The target was a nitrate reductase from Rhizobiaceae, or possibly one domain of it.

Target sequence: MNPLSRGSGGLLGRTREIKAWTRDIFNLPEDALVSVNELACHLPGCPPKETVVLMMFSDQTVQVSIHKAILEVTKEDISRTFSAAAANSN

Starting nanobody sequence: QVQLQESGGGLVEAGGSLRLSCLGSGLVERFMAAGWFRQAPGKEREFVASIYLRSGITNYADSVKGRFTISRDNAKNTVYLQMSSLKPEDTAVYYCAGLNWSLRFVWGQGTQVTVSS

Here is the predicted structure of the unmutated complex.
């Protein structure tokens, strides 16, 4: 049964948008799979939720993490992967 | 791995313009995105602009929005940074960087941009 109600229908819709934004920004091939999951953050000072986007290719998986709940994720958050990766490399 | 080569840096008066180029063998095939960082003396390296090479989607640091434009020519394996309305605070070494699909950076050697007041 569809777990969505009117109040939670936005979660499935935003998940679909995040997948579409991910495919668009990275221009993913048709056979790549995109998974979007929301995880709890247990660290002090961390936002309580994190959105994990997985891009699954035949030979590897690439993970992008956004420190927001799925409903708060924007297309700009996904496009910021470049600058966010630099902060981690320092 | 792919070697990145910057060019186009130099000395320019405030208000002036420069175009930086970044050439990399296999750029579009190897990188999801490319972009520019800069480092002024005594400061941390900071993000300037990025472009996703296949989609053309761009991002900019707030300090350069409206003045700098990043673009790419995939056929030439080249990414450009058009800098306009330059200010003395834009003085820095500018580094081209490519972000591969393992989320690791490949860096160029840097090109000096100096903006005189």
């Amino acid at each position: 049964m569809n777990p969505l109600s009117r109040g939670s229908g936005g979660l499935l819709g935003r998940t679909r948008e995040i997948k579409a934004w991910t495919r668009d920004i990275f221009n993913l091939p048709e056979d790549a799979l995109v998974s979007v999951n929301e995880l709890a953050c247990h660290l002090p000072g961390c936002p309580p939720k994190e959105t994990v986007v997985l891009m699954m290719f035949s030979d590897q998986t690439v993970q992008v993490s956004i420190h927001k709940a799925i409903l708060e994720v924007t297309k700009e958050d996904i496009s910021r992967t470049f600058s966010a990766a630099a902060a981690n490399s320092n | 791995q792919v070697q990145l080569q910057e060019s186009g840096g130099g000395l320019v008066e405030a208000g002036g313009s420069l175009r930086l180029s970044c050439l990399g063998s296999g750029l579009v095939e190897r990188f999801m995105a490319a972009g520019w960082f800069r480092q002024a003396p005594g400061k941390e390296r900071e993000f300037v602009a990025s472009i996703y090479l296949r989609s053309g989607i761009t991002n900019y640091a707030d300090s350069v929005k409206g003045r700098f434009t990043i673009s790419r020519d995939n056929a030439k394996n080249t990414v450009y940074l058009q800098m306009s309305s330059l200010k003395p605070e834009d003085t820095a070494v500018y580094y081209c960087a490519g972000l591969n699909w393992s989320l690791r950076f490949v860096w160029g050697q840097g090109t000096q941009v100096t903006v005189s007041s």

The site was largely hydrophobic, comprising target helix residues around Phe26 and Phe82 and strand residues including Phe57 and Val62. Numbering is sequential along each chain rather than by an antibody scheme. All structures and binding changes are computational predictions, not observations. Each variant was made from, and compared with, the best nanobody so far, called the reference.

## Variant 1: Leu99 to Tyr

The Leu99 to Tyr variant was predicted to bind far less strongly than the starting design. In CDR3, leucine had rested against target Thr81, Phe82 and Ala85. The variant could not be placed reliably, perhaps because a bulky phenol fitted poorly against this helix.

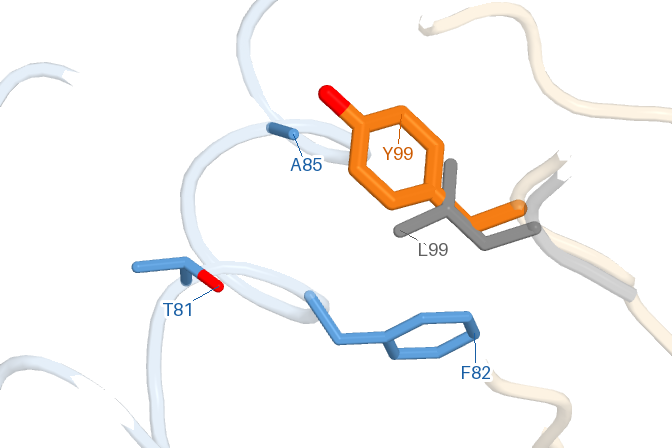
Leu99 to Tyr near target Thr81, Phe82 and Ala85, with the old side chain gray, the new one orange and target residues blue. Each close-up shows one of several predicted models, with close polar atoms joined by dashes; the description keeps to bonds found in a majority of the models.

## Variant 2: Phe105 to Arg

Carrying Phe105 to Arg, the nanobody was expected to attach much less firmly. The CDR3 phenylalanine had covered target Phe82, Ala85 and Ala86, a nonpolar patch unlikely to compensate for burying a charge. No dependable binding arrangement emerged.

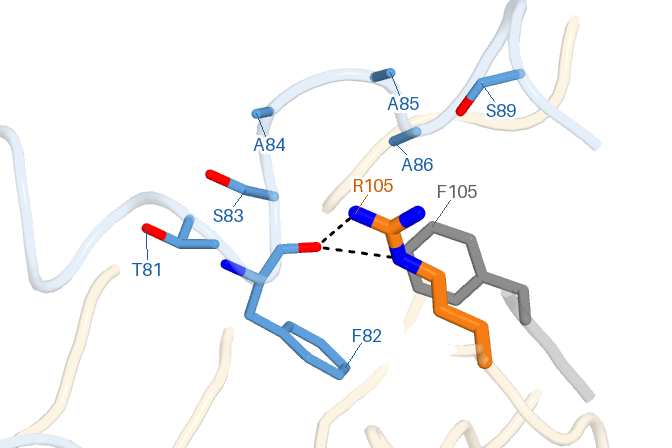
Phe105 to Arg near target Phe82, Ala85 and Ala86.

## Variant 3: Ser50 to Met, Arg54 to Gln

Together, Ser50 to Met and Arg54 to Gln were predicted to weaken the complex greatly. In CDR2, Ser50 had touched target Phe82, and Arg54 target Asn27. The variant's position was uncertain. Methionine may have crowded Phe82, but the two effects were not separated.

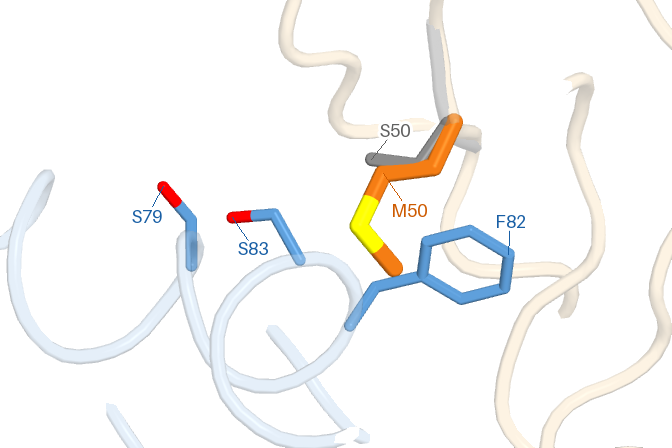
Ser50 to Met, overlaid on the reference pose, near target Ser79, Phe82 and Ser83.

## Variant 4: Leu99 to Ile, Leu103 to Phe

Leu99 to Ile with Leu103 to Phe was a large downgrade to predicted binding. These CDR3 leucines had met the target's Phe82 helix and Val62, respectively, and the variant had no reliable placement. Both replacements were hydrophobic, suggesting that shape mattered at one or both positions.

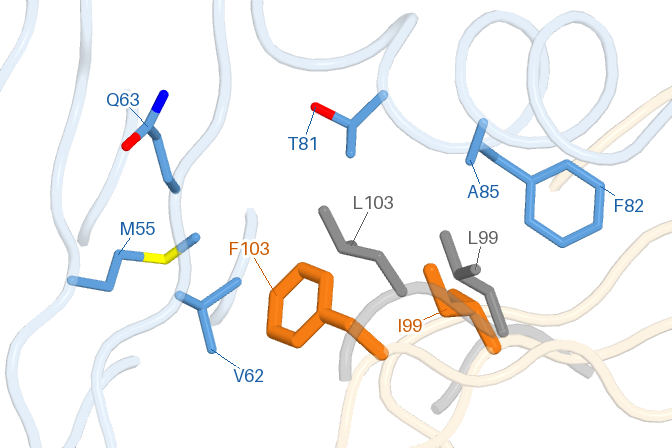
Leu99 to Ile and Leu103 to Phe, overlaid on the reference pose, near target Val62, Thr81, Phe82 and Ala85.

## Variant 5: Met32 to Ile, Tyr52 to Phe

With Met32 to Ile and Tyr52 to Phe, modelled binding fell far below the reference. Met32 in CDR1 had contacted target Phe26. Tyr52 in CDR2 had lain against target Ile25, Phe26 and Ser79 and hydrogen-bonded to the backbone of Ser79, Thr81 and Phe82. The variant's placement was unresolved. Losing the tyrosine hydroxyl was a plausible cause, though not an isolated one.

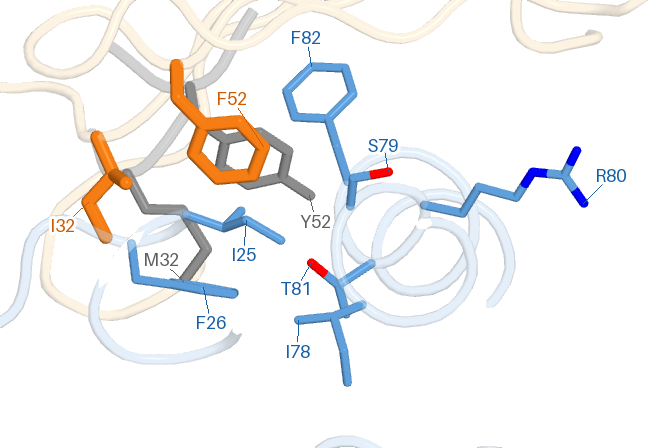
Met32 to Ile and Tyr52 to Phe near target Ile25, Phe26, Ser79, Thr81 and Phe82.

## Variant 6: Phe31 to Ala, Phe105 to Leu

The nanobody carrying Phe31 to Ala and Phe105 to Leu was expected to attach more firmly, and became the reference. Position 31 in CDR1 made no consistent target contact with either side chain. Leu105 retained the contacts with target Phe82, Ala85 and Ala86. Nanobody Ala97 gained target Phe82 and Leu103 gained target Val64, while Leu99 lost target Ala85. This repacking may have helped, but neither substitution could be credited alone.

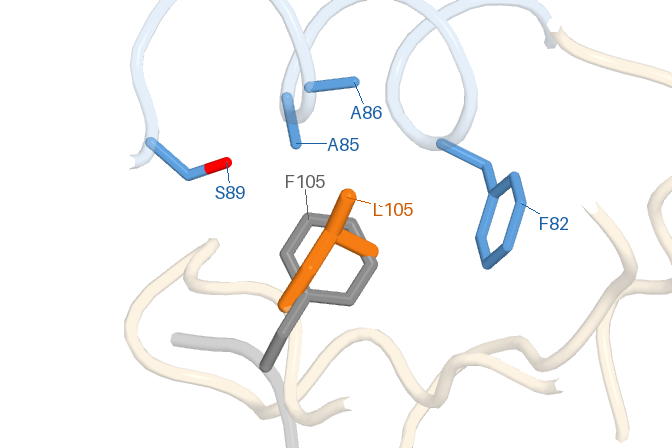
Phe105 to Leu near target Phe82, Ala85 and Ala86.

## Variant 7: Gly35 to Ser, Arg54 to His

Gly35 to Ser and Arg54 to His were expected to weaken the complex severely. Gly35 in CDR1 had only grazed target Phe82, and Arg54 had contacted target Asn27. No trustworthy complex was obtained. Either crowding at position 35 or loss of the arginine could have been responsible.

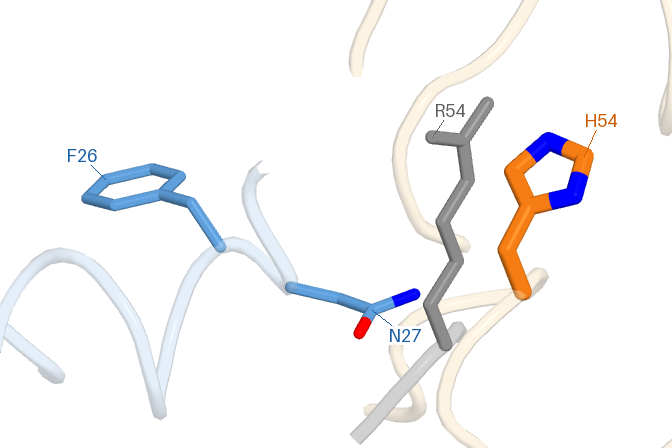
Arg54 to His near target Phe26 and Asn27.

## Variant 8: Leu105 to Trp

Leu105 to Trp was a major downgrade to computed binding, and left the nanobody's position uncertain. The patch formed by target Phe82, Ala85 and Ala86 had accommodated both leucine and phenylalanine, so the larger indole probably exceeded the available space.

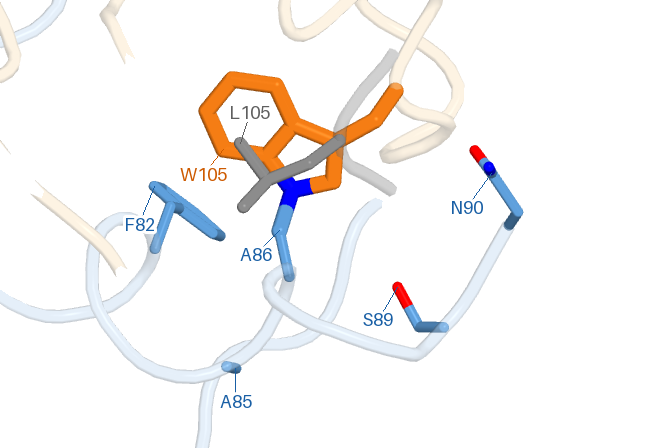
Leu105 to Trp near target Phe82, Ala85 and Ala86.

## Variant 9: Leu103 to Lys

The Leu103 to Lys variant was predicted to bind much less strongly than the reference. Leucine had sat against target Val62 and Val64, whereas the variant could not be docked convincingly. A charged amine was probably ill suited to these nonpolar strand residues.

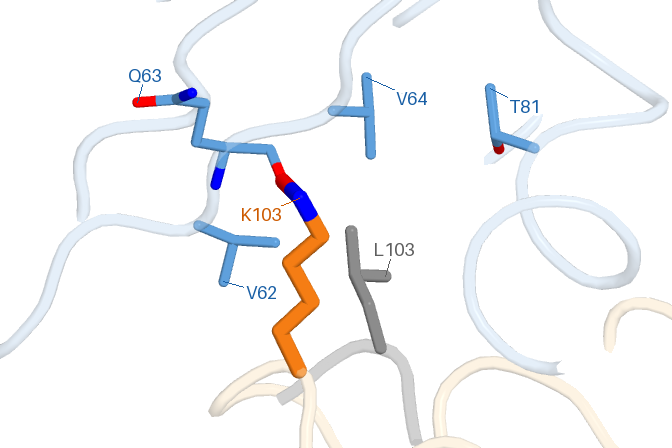
Leu103 to Lys near target Val62, Gln63 and Val64.

## Variant 10: Asn59 to Val

Carrying Asn59 to Val, the nanobody was predicted to attach more firmly, and this variant became the reference. In CDR2, asparagine had both touched and hydrogen-bonded to target Ser79. Valine kept only the packing contact. The bond thus appeared dispensable, possibly because valine cost less to remove from water.

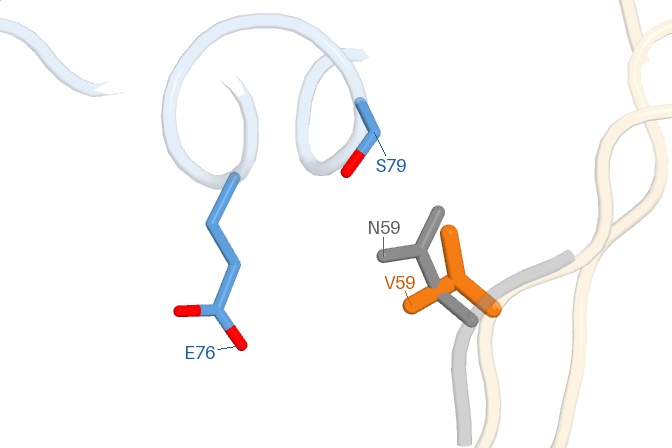
Asn59 to Val near target Glu76 and Ser79.

## Variant 11: Ser55 to Val

Ser55 to Val was expected to weaken the complex sharply. This CDR2 serine had contacted target Ile25 and hydrogen-bonded to its backbone. The variant lacked a reliable binding geometry, plausibly because valine removed the hydroxyl and added bulk.

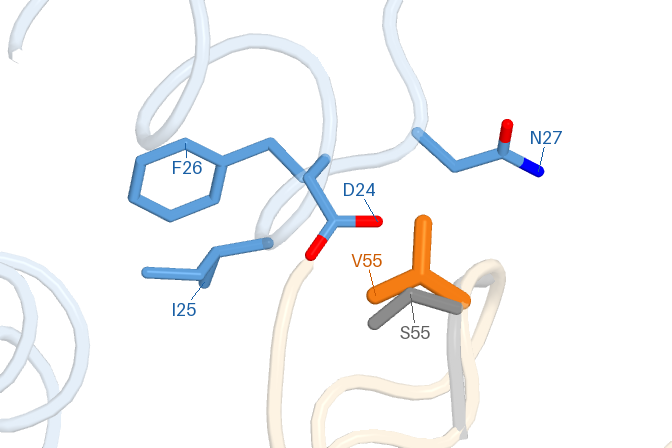
Ser55 to Val, overlaid on the reference pose, near target Asp24, Ile25, Phe26 and Asn27.

## Variant 12: Ile57 to Thr, Trp101 to Phe

Ile57 to Thr with Trp101 to Phe was a steep downgrade to predicted binding. In CDR2, Ile57 had contacted target Asp24 and Ile25, while threonine only brushed Ile25. In CDR3, Phe101 kept target Val62 but exchanged target Phe57 for Gln60. Nanobody Met32 gained target Met55 and Val62, Arg54 lost target Asn27, and nanobody Lys65 approached the similarly charged target Arg80. Lost aromatic packing and charge repulsion may both have contributed.

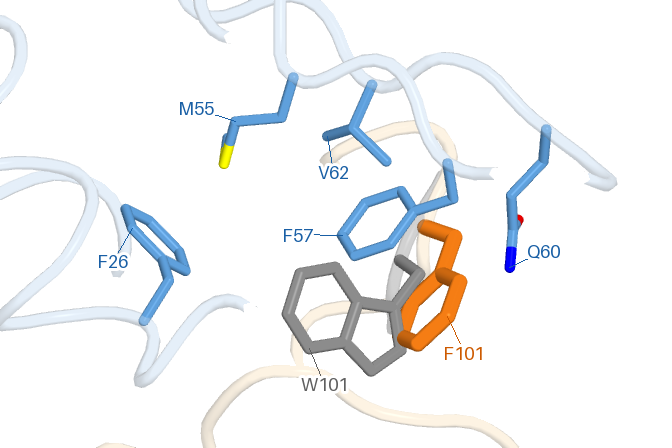
Trp101 to Phe near target Phe57, Gln60 and Val62.

## Variant 13: Arg30 to Ser

The Arg30 to Ser variant was predicted to bind about as strongly as the reference, and was not retained. Neither side chain at this CDR1 position made a persistent target contact, consistent with the neutral result.

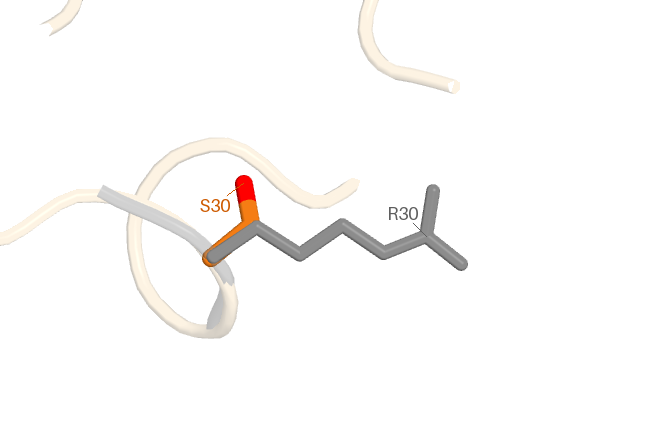
Arg30 to Ser, with no target residue close enough to be drawn.

## Variant 14: Leu105 to Asp

With Leu105 to Asp, the nanobody was expected to attach far less firmly, and no credible complex was modelled. Leucine had covered target Phe82, Ala85 and Ala86. Like arginine earlier, aspartate probably suffered from bringing a charge to a nonpolar surface.

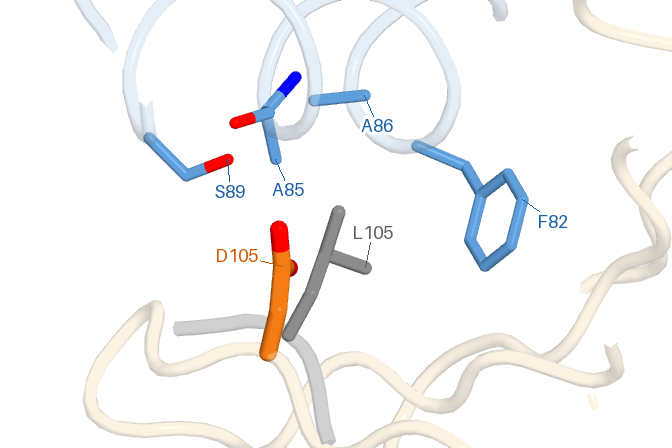
Leu105 to Asp, overlaid on the reference pose, near target Phe82, Ala85 and Ala86.

## Variant 15: Ala33 to Met, Gly35 to Met

Ala33 to Met and Gly35 to Met were predicted to weaken the complex greatly. Both small CDR1 residues had bordered target Phe82, the glycine only marginally. The variant could not be positioned with confidence, suggesting too little room for two long side chains.

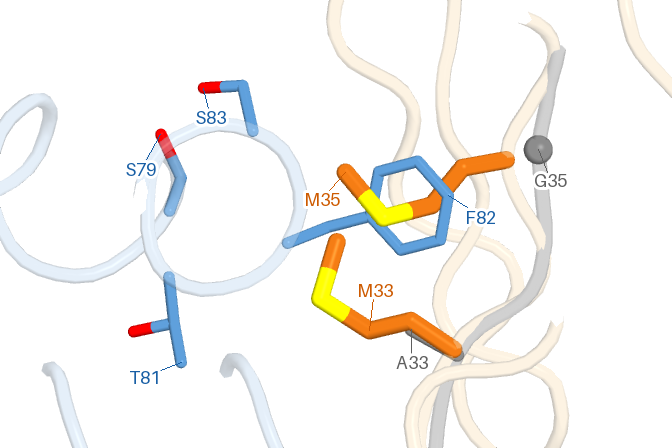
Ala33 to Met and Gly35 to Met, overlaid on the reference pose, near target Ser79, Thr81, Phe82 and Ser83.

## Variant 16: Ile57 to Val, Leu105 to Asn

Ile57 to Val with Leu105 to Asn was a large downgrade to modelled binding. Val57 kept target Ile25 but lost Asp24. Asn105 kept target Ala86 and hydrogen-bonded to Ser89, but lost Phe82 and Ala85. Nanobody Leu99 traded target Thr81 for Ala85, and Leu103 lost target Val64. The new bond apparently did not offset the lost packing.

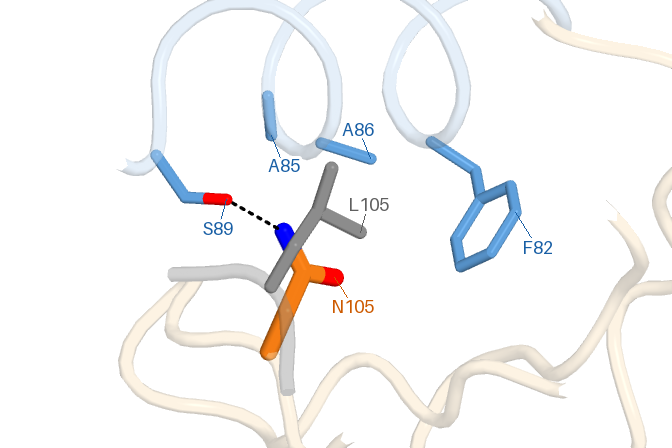
Leu105 to Asn near target Phe82, Ala85, Ala86 and Ser89.

## Variant 17: Ala33 to Gly, Ile57 to Val, Leu105 to Phe

The variant combining Ala33 to Gly, Ile57 to Val and Leu105 to Phe was predicted to bind more strongly, and became the reference. Gly33 only skimmed target Phe82, and Val57 target Ile25, while Phe105 covered target Phe82, Ala85 and Ala86. Nanobody Tyr52 gained packing against target Phe82, and Leu99 traded target Thr81 for Ala85. Nanobody Ser55 and Ala97 lost packing against target Ile25 and Phe82, respectively.

Glycine may have let Phe82 settle against Tyr52, but no substitution was isolated. The presence of Val57 here suggested that Asn105 had been the main liability in the preceding variant.

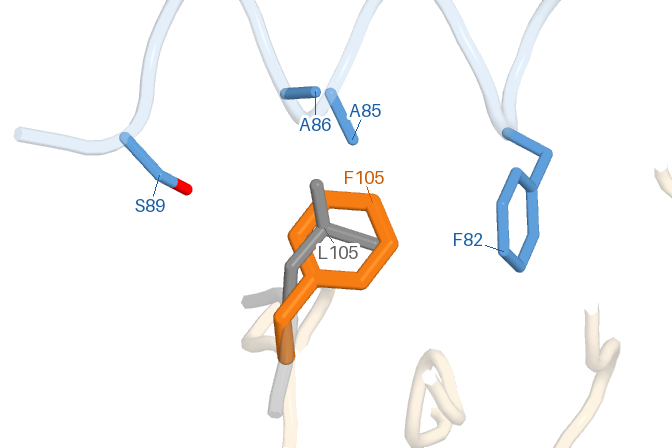
Leu105 to Phe near target Phe82, Ala85 and Ala86.

## Overall result and design preferences

Variant 17 was the best design, with a confidently modelled interface and far stronger predicted binding than the start. It carried Phe31 to Ala, Ala33 to Gly, Ile57 to Val and Asn59 to Val, with position 105 back at phenylalanine.

Final nanobody sequence: QVQLQESGGGLVEAGGSLRLSCLGSGLVERAMGAGWFRQAPGKEREFVASIYLRSGVTVYADSVKGRFTISRDNAKNTVYLQMSSLKPEDTAVYYCAGLNWSLRFVWGQGTQVTVSS

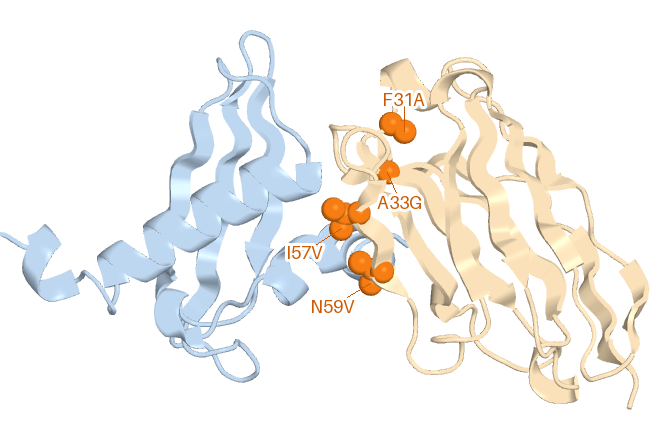
The final complex, with the target pale blue, the nanobody pale orange and side chains that differ from the start as orange spheres.

The predictions favored enclosing target Phe82 with nanobody framework residues Phe37 and Phe47, together with Tyr52, Leu99 and phenylalanine or leucine at 105. Trp101 and Leu103 supplied hydrophobic contact with the target strands, and Met32 with target Phe26. Tyr52, Arg54 and Ser55 provided hydrogen bonds involving the target backbone, whereas valine was preferred to asparagine at 59. Small residues at 33, 35 and 50 appeared preferable, although these positions were changed only in combinations.

The predictions argued against charge at 103 or 105, tryptophan and probably asparagine at 105, tyrosine at 99 and valine at 55. Overall, they favored closely fitted nonpolar side chains around target Phe82, with the backbone hydrogen bonds preserved.